Antibody recognition of a SPOR domain-containing protein

The surface covered by the antibody Fv consists mainly of β-strands, bordered by loop and helix residues, on a SPOR domain-containing protein from an unclassified Azospirillum. All structures here are computed, and so is every judgement that an edit strengthens, weakens or preserves binding; none is measured.

Target sequence: RAAPAATPAPTPAVVGGSGGWRVQLASVRSEGEAAAEWRRLAGRHSDALGGLSMHVAKVDLGPKGVFYRVQGAGADEARAKSVCAQLRAQNVGCVVVRP

Starting design: VH: QVQLQQSAAELARPGASVKMSCKASGYTDDFDTMHWIKQRPGQGLEWIGYIIPEYDLIEYNQKFRDKTTLTADKSSSTAYMQLSSLTSEDSAVYYCARDDYFDAKLEYWGQGTLVTVSA VL: QAVVTQESALTTSPGETVTLTCRSSTGAVTEDDYVNWVQEKPDHLFTGLIGGRLTRIPGVPARFSGSLIGDKAALTITGAQTEDEAIYFCALRESGRYVFGGGTKLTVL

Modelled complex:
Amino acid sequence: RAAPAATPAPTPAVVGGSGGWRVQLASVRSEGEAAAEWRRLAGRHSDALGGLSMHVAKVDLGPKGVFYRVQGAGADEARAKSVCAQLRAQNVGCVVVRP
Amino acid sequence: QVQLQQSAAELARPGASVKMSCKASGYTDDFDTMHWIKQRPGQGLEWIGYIIPEYDLIEYNQKFRDKTTLTADKSSSTAYMQLSSLTSEDSAVYYCARDDYFDAKLEYWGQGTLVTVSA
Amino acid sequence: QAVVTQESALTTSPGETVTLTCRSSTGAVTEDDYVNWVQEKPDHLFTGLIGGRLTRIPGVPARFSGSLIGDKAALTITGAQTEDEAIYFCALRESGRYVFGGGTKLTVL
């Protein structure tokens, strides 16, 4: 209920070729906002996001402008699906992104 | 600009089903999300659910989970909503509206599809 | 589930500044609620005005702005015009889900 004291989960060993999946968590308007949002989500949801690294994908959506997509990188397919299932169960937006 | 074109009005009998469509034109993004919203005469808006076609991600308002089925055809940029086991309570205008799952702006709205359920 | 509450009706005059509010039964409205403001004009013409983190949607006149005032979300129309007579809905968003308020009928006399 209270925010847990953050002890990062151990990073699982990467088994070759399987860590290219990502989970998308947010889309914001600047790199600074992206870093801040990653810190907030990773701190609050360390059980789900521990061991993943921040990946920011800059995208130009034409008339909509430029967005910075906040993603957690370093997962295999099973991990990415598990992360999003956990986050969505807590009403946190999450979509699995293929490599 | 994106335009959302909804299918024509439906007249149906109690117990029947109807399936309406919402065709998008213009840009499509991976996270484009189509929402469906009900408005009964003199009433406010009730959110029914969404579909993110690219990821086959669907969420329903619990109230509508047994009433509605959301689908989409990515190749034609068309989202569908089916209403089943119709009653007079289902007589309403149904809207599609579009945001991005990660950019929460309900920018584009369809013109509405009127459903009339009468014996 | 949250109940979203708005004034049922407000009246203003051309040139005046008017503020519509939007309250959540579950607590203070924040930027993380991604408040949307939507305008309904006659014959079911819906137009998005504000979304995201209190951001005006492209193409919407600059007189419309979104903000947080105390525990509520607010839509301010600075220098109201007769064509702004409409029903205004707010919606709160969580993980892609929206909850709409009952709408505020704005009359511009």

Numbering is sequential along each chain. Binder residues are labelled heavy or light, and unlabelled residues belong to the target. Initially, heavy F102 lies against Q24, L25, A26, S27 and V95, while heavy Y101 covers G93 to V95. Heavy F31 and heavy Y55 also meet V95, and acidic residues of CDR-H1 pair with K64 and R69. Each trial is compared with the parent, the best design up to that point.

1. The mutant carrying heavy Y27→V and heavy F102→T is predicted to be strongly affinity-reducing. Heavy Y27 only grazes P63 in the parent, whereas heavy F102 spans strand residues that a short threonine would probably leave uncovered. The variant cannot be placed reliably on the target, so this explanation is tentative.

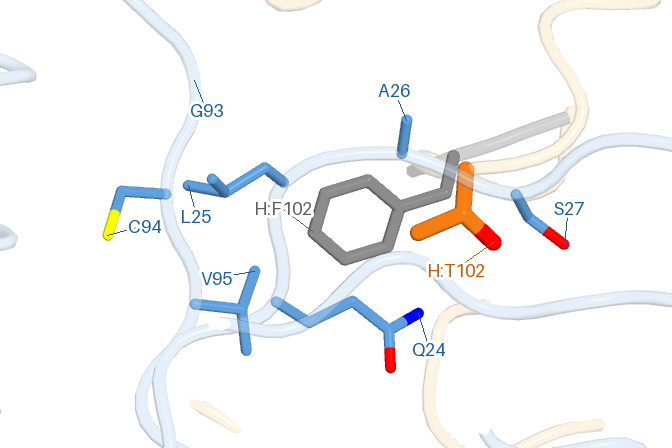
Heavy F102→T beside target Q24 to S27 and G93 to V95, with the old side chain gray, the new one orange and target residues blue. Each close-up shows one of several predicted models, with close polar atoms joined by dashes; a bond that most other predictions lack is treated as absent in the text.

2. With heavy L57→W and heavy F102→Q, affinity is estimated to be far lower than the parent's. The first edit enlarges a side chain resting on R88, and the second trades an aromatic ring for a flexible polar amide. Either could be responsible, and no dependable binding geometry emerges to separate them.

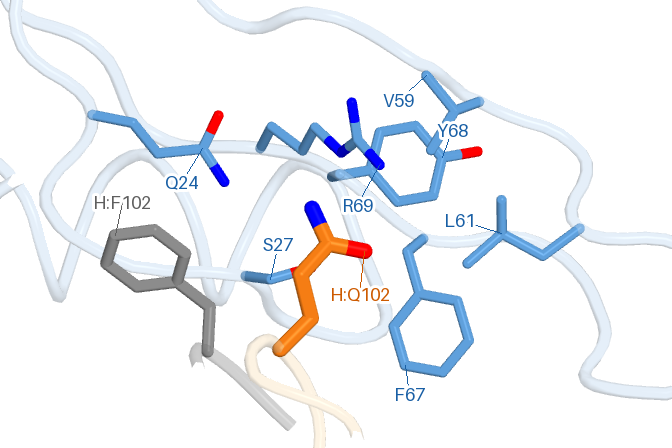
Heavy F102→Q, with the variant laid onto the parent's pose, shown with target Q24, S27, L61, F67 and R69.

3. The model suggests that heavy Y101→L leaves affinity lower than before. Tyrosine lies along G93, C94 and V95 and hydrogen-bonds to the C94 backbone; leucine keeps only the G93 contact. Light D32 gains a salt bridge to R44, while contacts around N91 rearrange. Because the edit is made alone, it implies that this position benefits from tyrosine's ring, its hydrogen bond, or both.

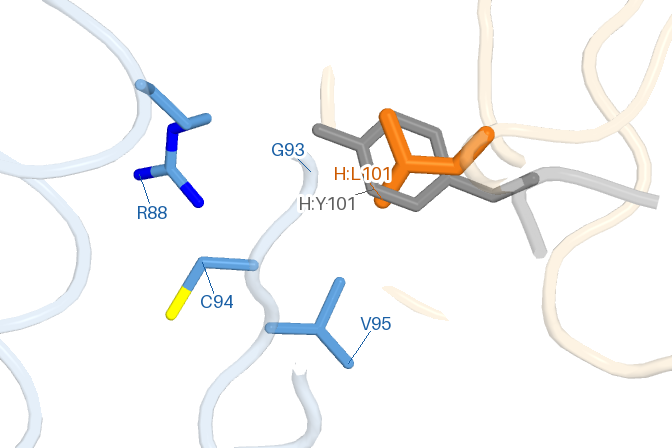
Heavy Y101→L with target R88, G93, C94 and V95.

4. Predicted binding after heavy F102→L and light D32→Y is much weaker. Light D32 only brushes R40 in the parent, and leucine preserves the hydrophobicity of heavy F102 without its flat face. Shape may therefore matter against the strands, but the edits are confounded and the variant's position is unresolved.

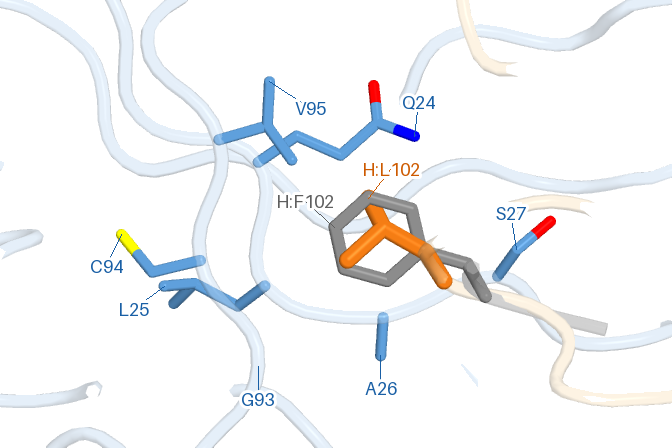
Heavy F102→L with target Q24 to S27 and G93 to V95.

5. The pairing of heavy F31→W and heavy F102→G is classed computationally as strongly affinity-reducing. Both parent rings contact Q24 and V95, and heavy F31 also meets R69. Enlarging one while deleting the other plausibly disrupts this shared patch, although no trustworthy complex is available to show it.

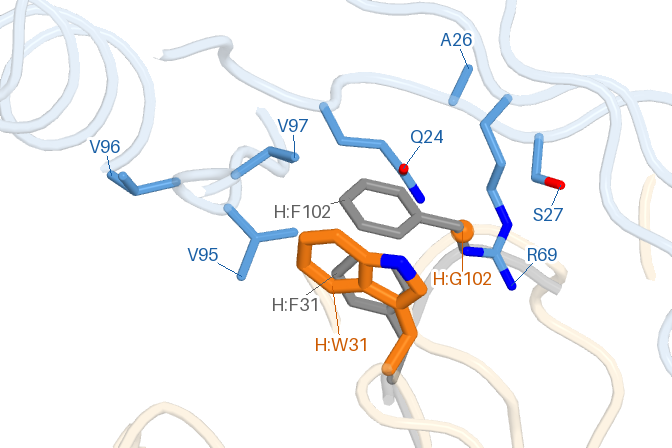
Heavy F102→G and heavy F31→W with target Q24, A26, S27, R69 and V95 to V97.

6. The variant with heavy Y27→I, heavy F102→L and light D32→V has an estimated affinity far below the parent's. Its placement is again uncertain. Of the replaced residues, only heavy F102 makes extensive contact, so its loss is the likeliest cause. The starting design remains the parent.

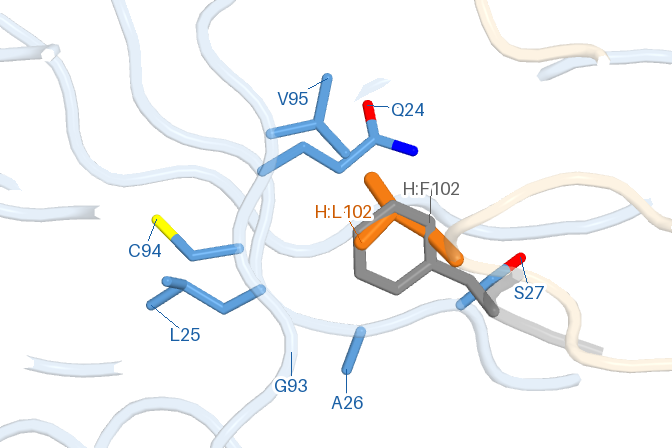
Heavy F102→L shown against target Q24 to S27 and G93 to V95.

7. According to the model, heavy T28→I, heavy D29→Y and light G96→Q leave affinity higher than before. Heavy Y29 gives up aspartate's salt bridge to R69, but keeps contact with L61, hydrogen-bonds to its backbone and rests against K64. Heavy I28 makes no persistent contact, and light Q96 just reaches G93. The tyrosine, whose ring suits leucine and the aliphatic stem of lysine, offers a plausible explanation, though its contribution is not isolated. All three edits are carried forward.

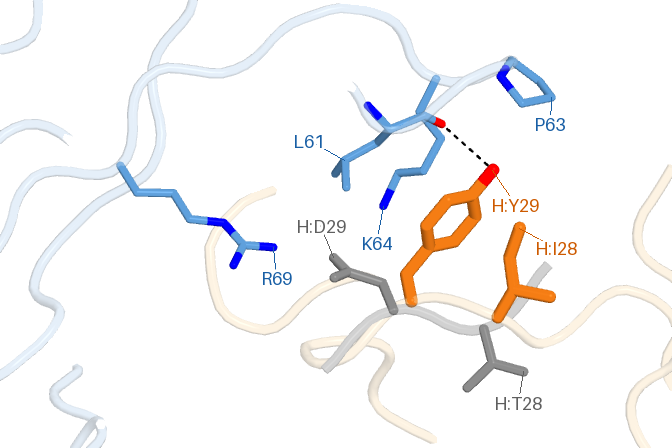
Heavy D29→Y and heavy T28→I with target L61, P63, K64 and R69.

8. Binding after heavy F102→H and light S95→T is expected to be weaker. Histidine hydrogen-bonds to the L25 backbone but loses Q24, S27 and V95, and light T95 meets A89 while engaging N91 less fully. The binder shifts, detaching heavy Y29 from L61 and K64. The new polar contacts apparently do not repay the lost packing.

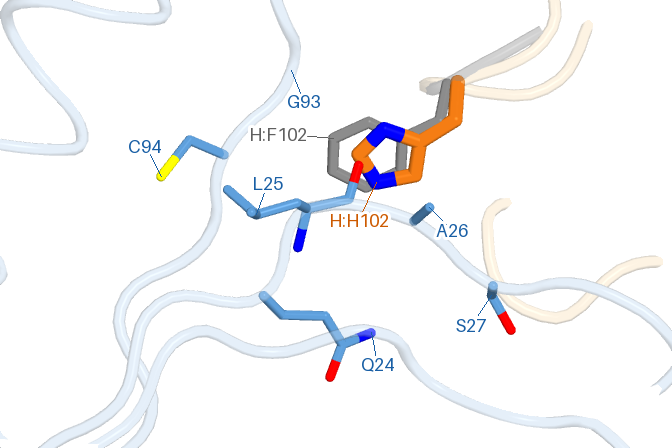
Heavy F102→H, with the parent laid onto the new pose, near target Q24 to S27, G93 and C94.

9. The single edit light E94→I is predicted to be affinity-enhancing. The glutamate has no stable partner in the parent, and isoleucine only skims N91, so local contacts explain little. The binder repositions: heavy D30 engages S27, and heavy Y29 exchanges its earlier contacts for a backbone hydrogen bond to K64. The benefit may be indirect, or may come from removing an unpaired charge. The variant becomes the parent.

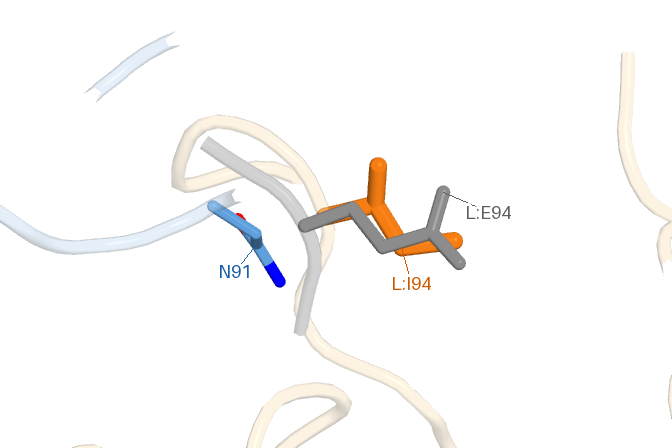
Light E94→I, with the preceding design laid onto the new pose, near target N91.

10. For heavy Y27→E, heavy I28→E and light R93→N, estimated affinity falls far below the parent's. Heavy E27 lies on P63 where tyrosine lay on K64, heavy E28 loses faint contacts with R29 and F67, and light N93 lacks the backbone hydrogen bond to N91. The salt bridge between heavy E54 and K64 also disappears. Despite the basic residues nearby, neither new carboxylate finds a charged partner.

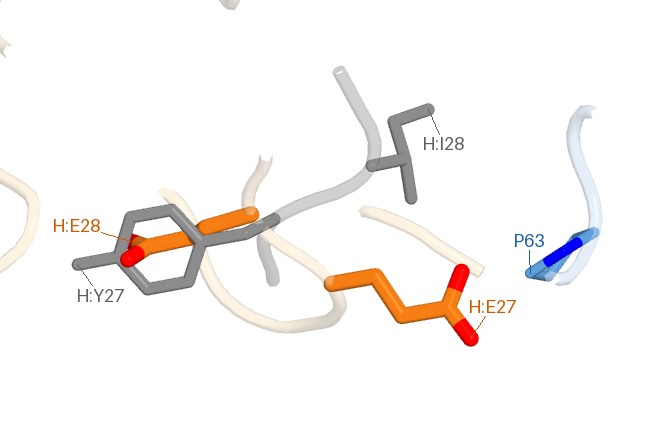
Heavy Y27→E and heavy I28→E, with the parent laid onto the new pose, near target P63.

11. The model indicates that light E31→K, light I57→V and light I94→V leave affinity much lower than before. The charge reversal removes a salt bridge to R44 and puts lysine near a helix that also bears R40. Neither valine changes its position's direct contacts, so electrostatics is the more probable cause, though not separately tested.

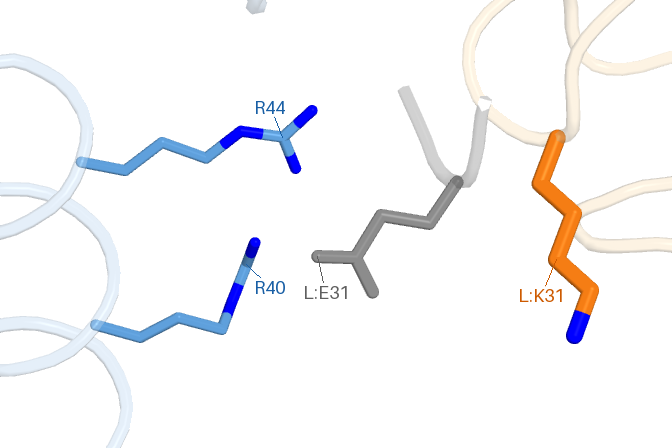
Light E31→K with target R40 and R44.

12. Computed binding after heavy D99→M and heavy D103→E is stronger. Neither aspartate holds a lasting contact in the parent. Heavy E103, one methylene longer, forms a salt bridge with K64 and lies against F67, suggesting that reach matters. Heavy M99 does not engage the target but could act through the loop's conformation. The binder moves, restoring heavy Y29 to L61, and both edits are retained.

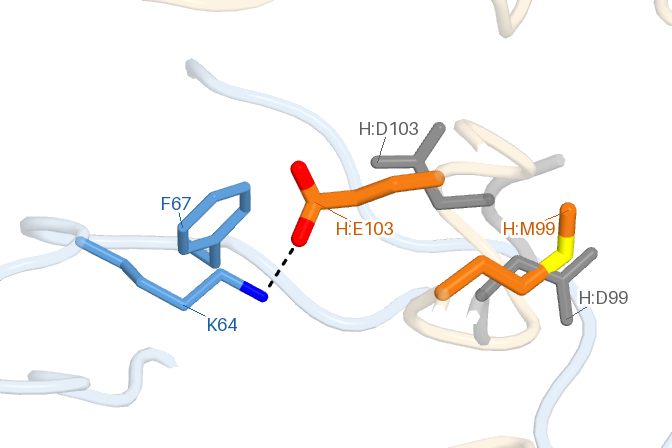
Heavy D103→E and heavy D99→M, with the preceding design laid onto the new pose, near target K64 and F67.

13. The combination of heavy F31→Y, heavy L57→I and heavy F102→M is modelled as affinity-reducing. Heavy Y31 hydrogen-bonds to R69 but leaves Q24, V95 and V97, and heavy I57 contacts R88 instead of V95. Heavy M102 covers Q24 to S27 but also misses V95. Withdrawal of all three side chains from that valine may account for the decline.

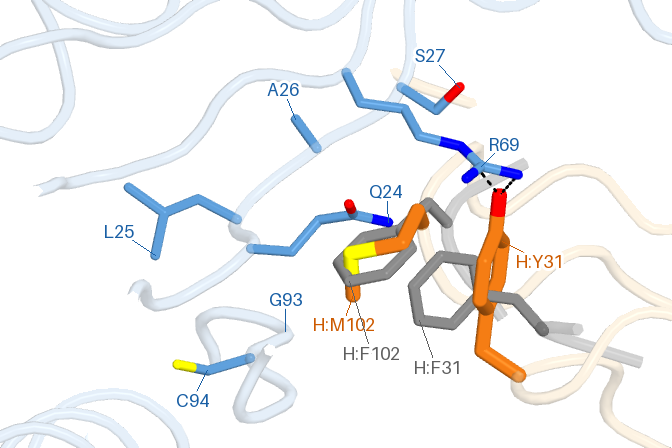
Heavy F102→M and heavy F31→Y with target Q24 to S27, R69, G93 and C94.

14. The affinity of the heavy Y29→W and heavy F102→Y variant is estimated to be much lower than the parent's. Tryptophan loses the hold on L61 and K64, while heavy Y102 gains a hydrogen bond to the Q24 backbone but leaves G93 and V95. The salt bridge from heavy E103 to K64 breaks too. Aromatic character alone seems insufficient at one or both positions.

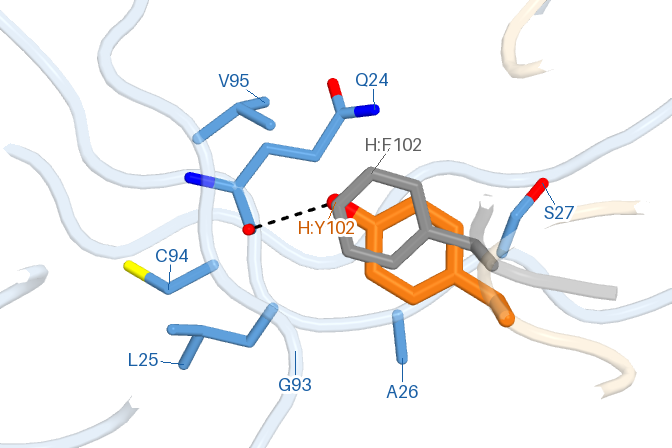
Heavy F102→Y with target Q24 to S27 and G93 to V95.

15. The model suggests that heavy F102→M alone leaves affinity lower than before. Methionine adds S27 and C94 but loses V95. Elsewhere, heavy F31 parts from V97, and the salt bridge between heavy D30 and R69 is lost. A flexible chain can cover similar ground, but the rigid phenyl ring probably fits better and helps to position neighbouring contacts.

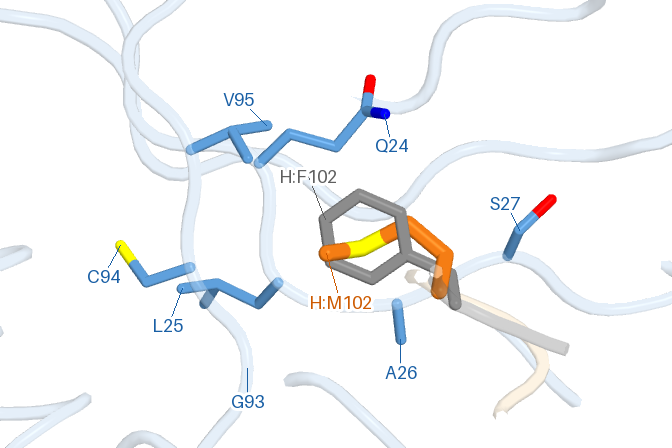
Heavy F102→M with target Q24 to S27 and G93 to V95.

The best design overall comes from trial 12 and is predicted to bind far better than the start. It carries heavy T28→I, heavy D29→Y, heavy D99→M, heavy D103→E, light E94→I and light G96→Q.

Final design: VH: QVQLQQSAAELARPGASVKMSCKASGYIYDFDTMHWIKQRPGQGLEWIGYIIPEYDLIEYNQKFRDKTTLTADKSSSTAYMQLSSLTSEDSAVYYCARMDYFEAKLEYWGQGTLVTVSA VL: QAVVTQESALTTSPGETVTLTCRSSTGAVTEDDYVNWVQEKPDHLFTGLIGGRLTRIPGVPARFSGSLIGDKAALTITGAQTEDEAIYFCALRISQRYVFGGGTKLTVL

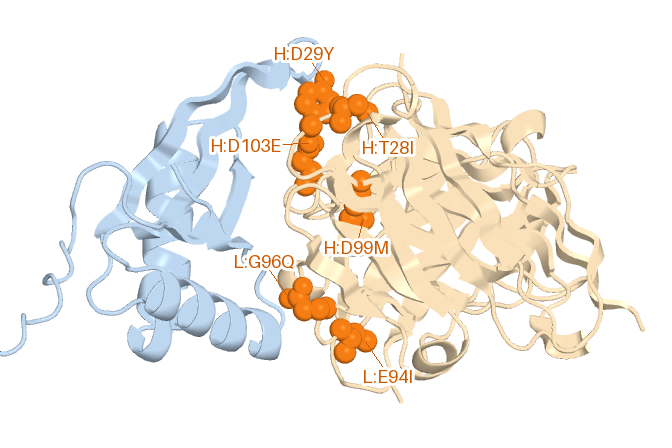
The final complex, with the target pale blue, the binder pale orange and side chains that differ from the start as orange spheres.

For this target, the predictions favor an aromatic core over Q24 to A26 and G93 to V97. Single edits support phenylalanine at heavy 102 and tyrosine at heavy 101, both reaching V95, with heavy F31, heavy Y55 and heavy L57 completing the patch. Combined edits point less directly to tyrosine at heavy 29 against L61, and glutamate at heavy 103 against K64.

Around this core, the favored design places acidic residues where they can meet K64, R69, R88, R40 and R44. Light R93 and light Q96 hydrogen-bond around N91, and isoleucine is preferred to an unpaired glutamate at light 94. The predictions disfavor replacing heavy F102, trading contact with V95 for a new hydrogen bond and, more tentatively, adding unpaired acids or positive charge near R44.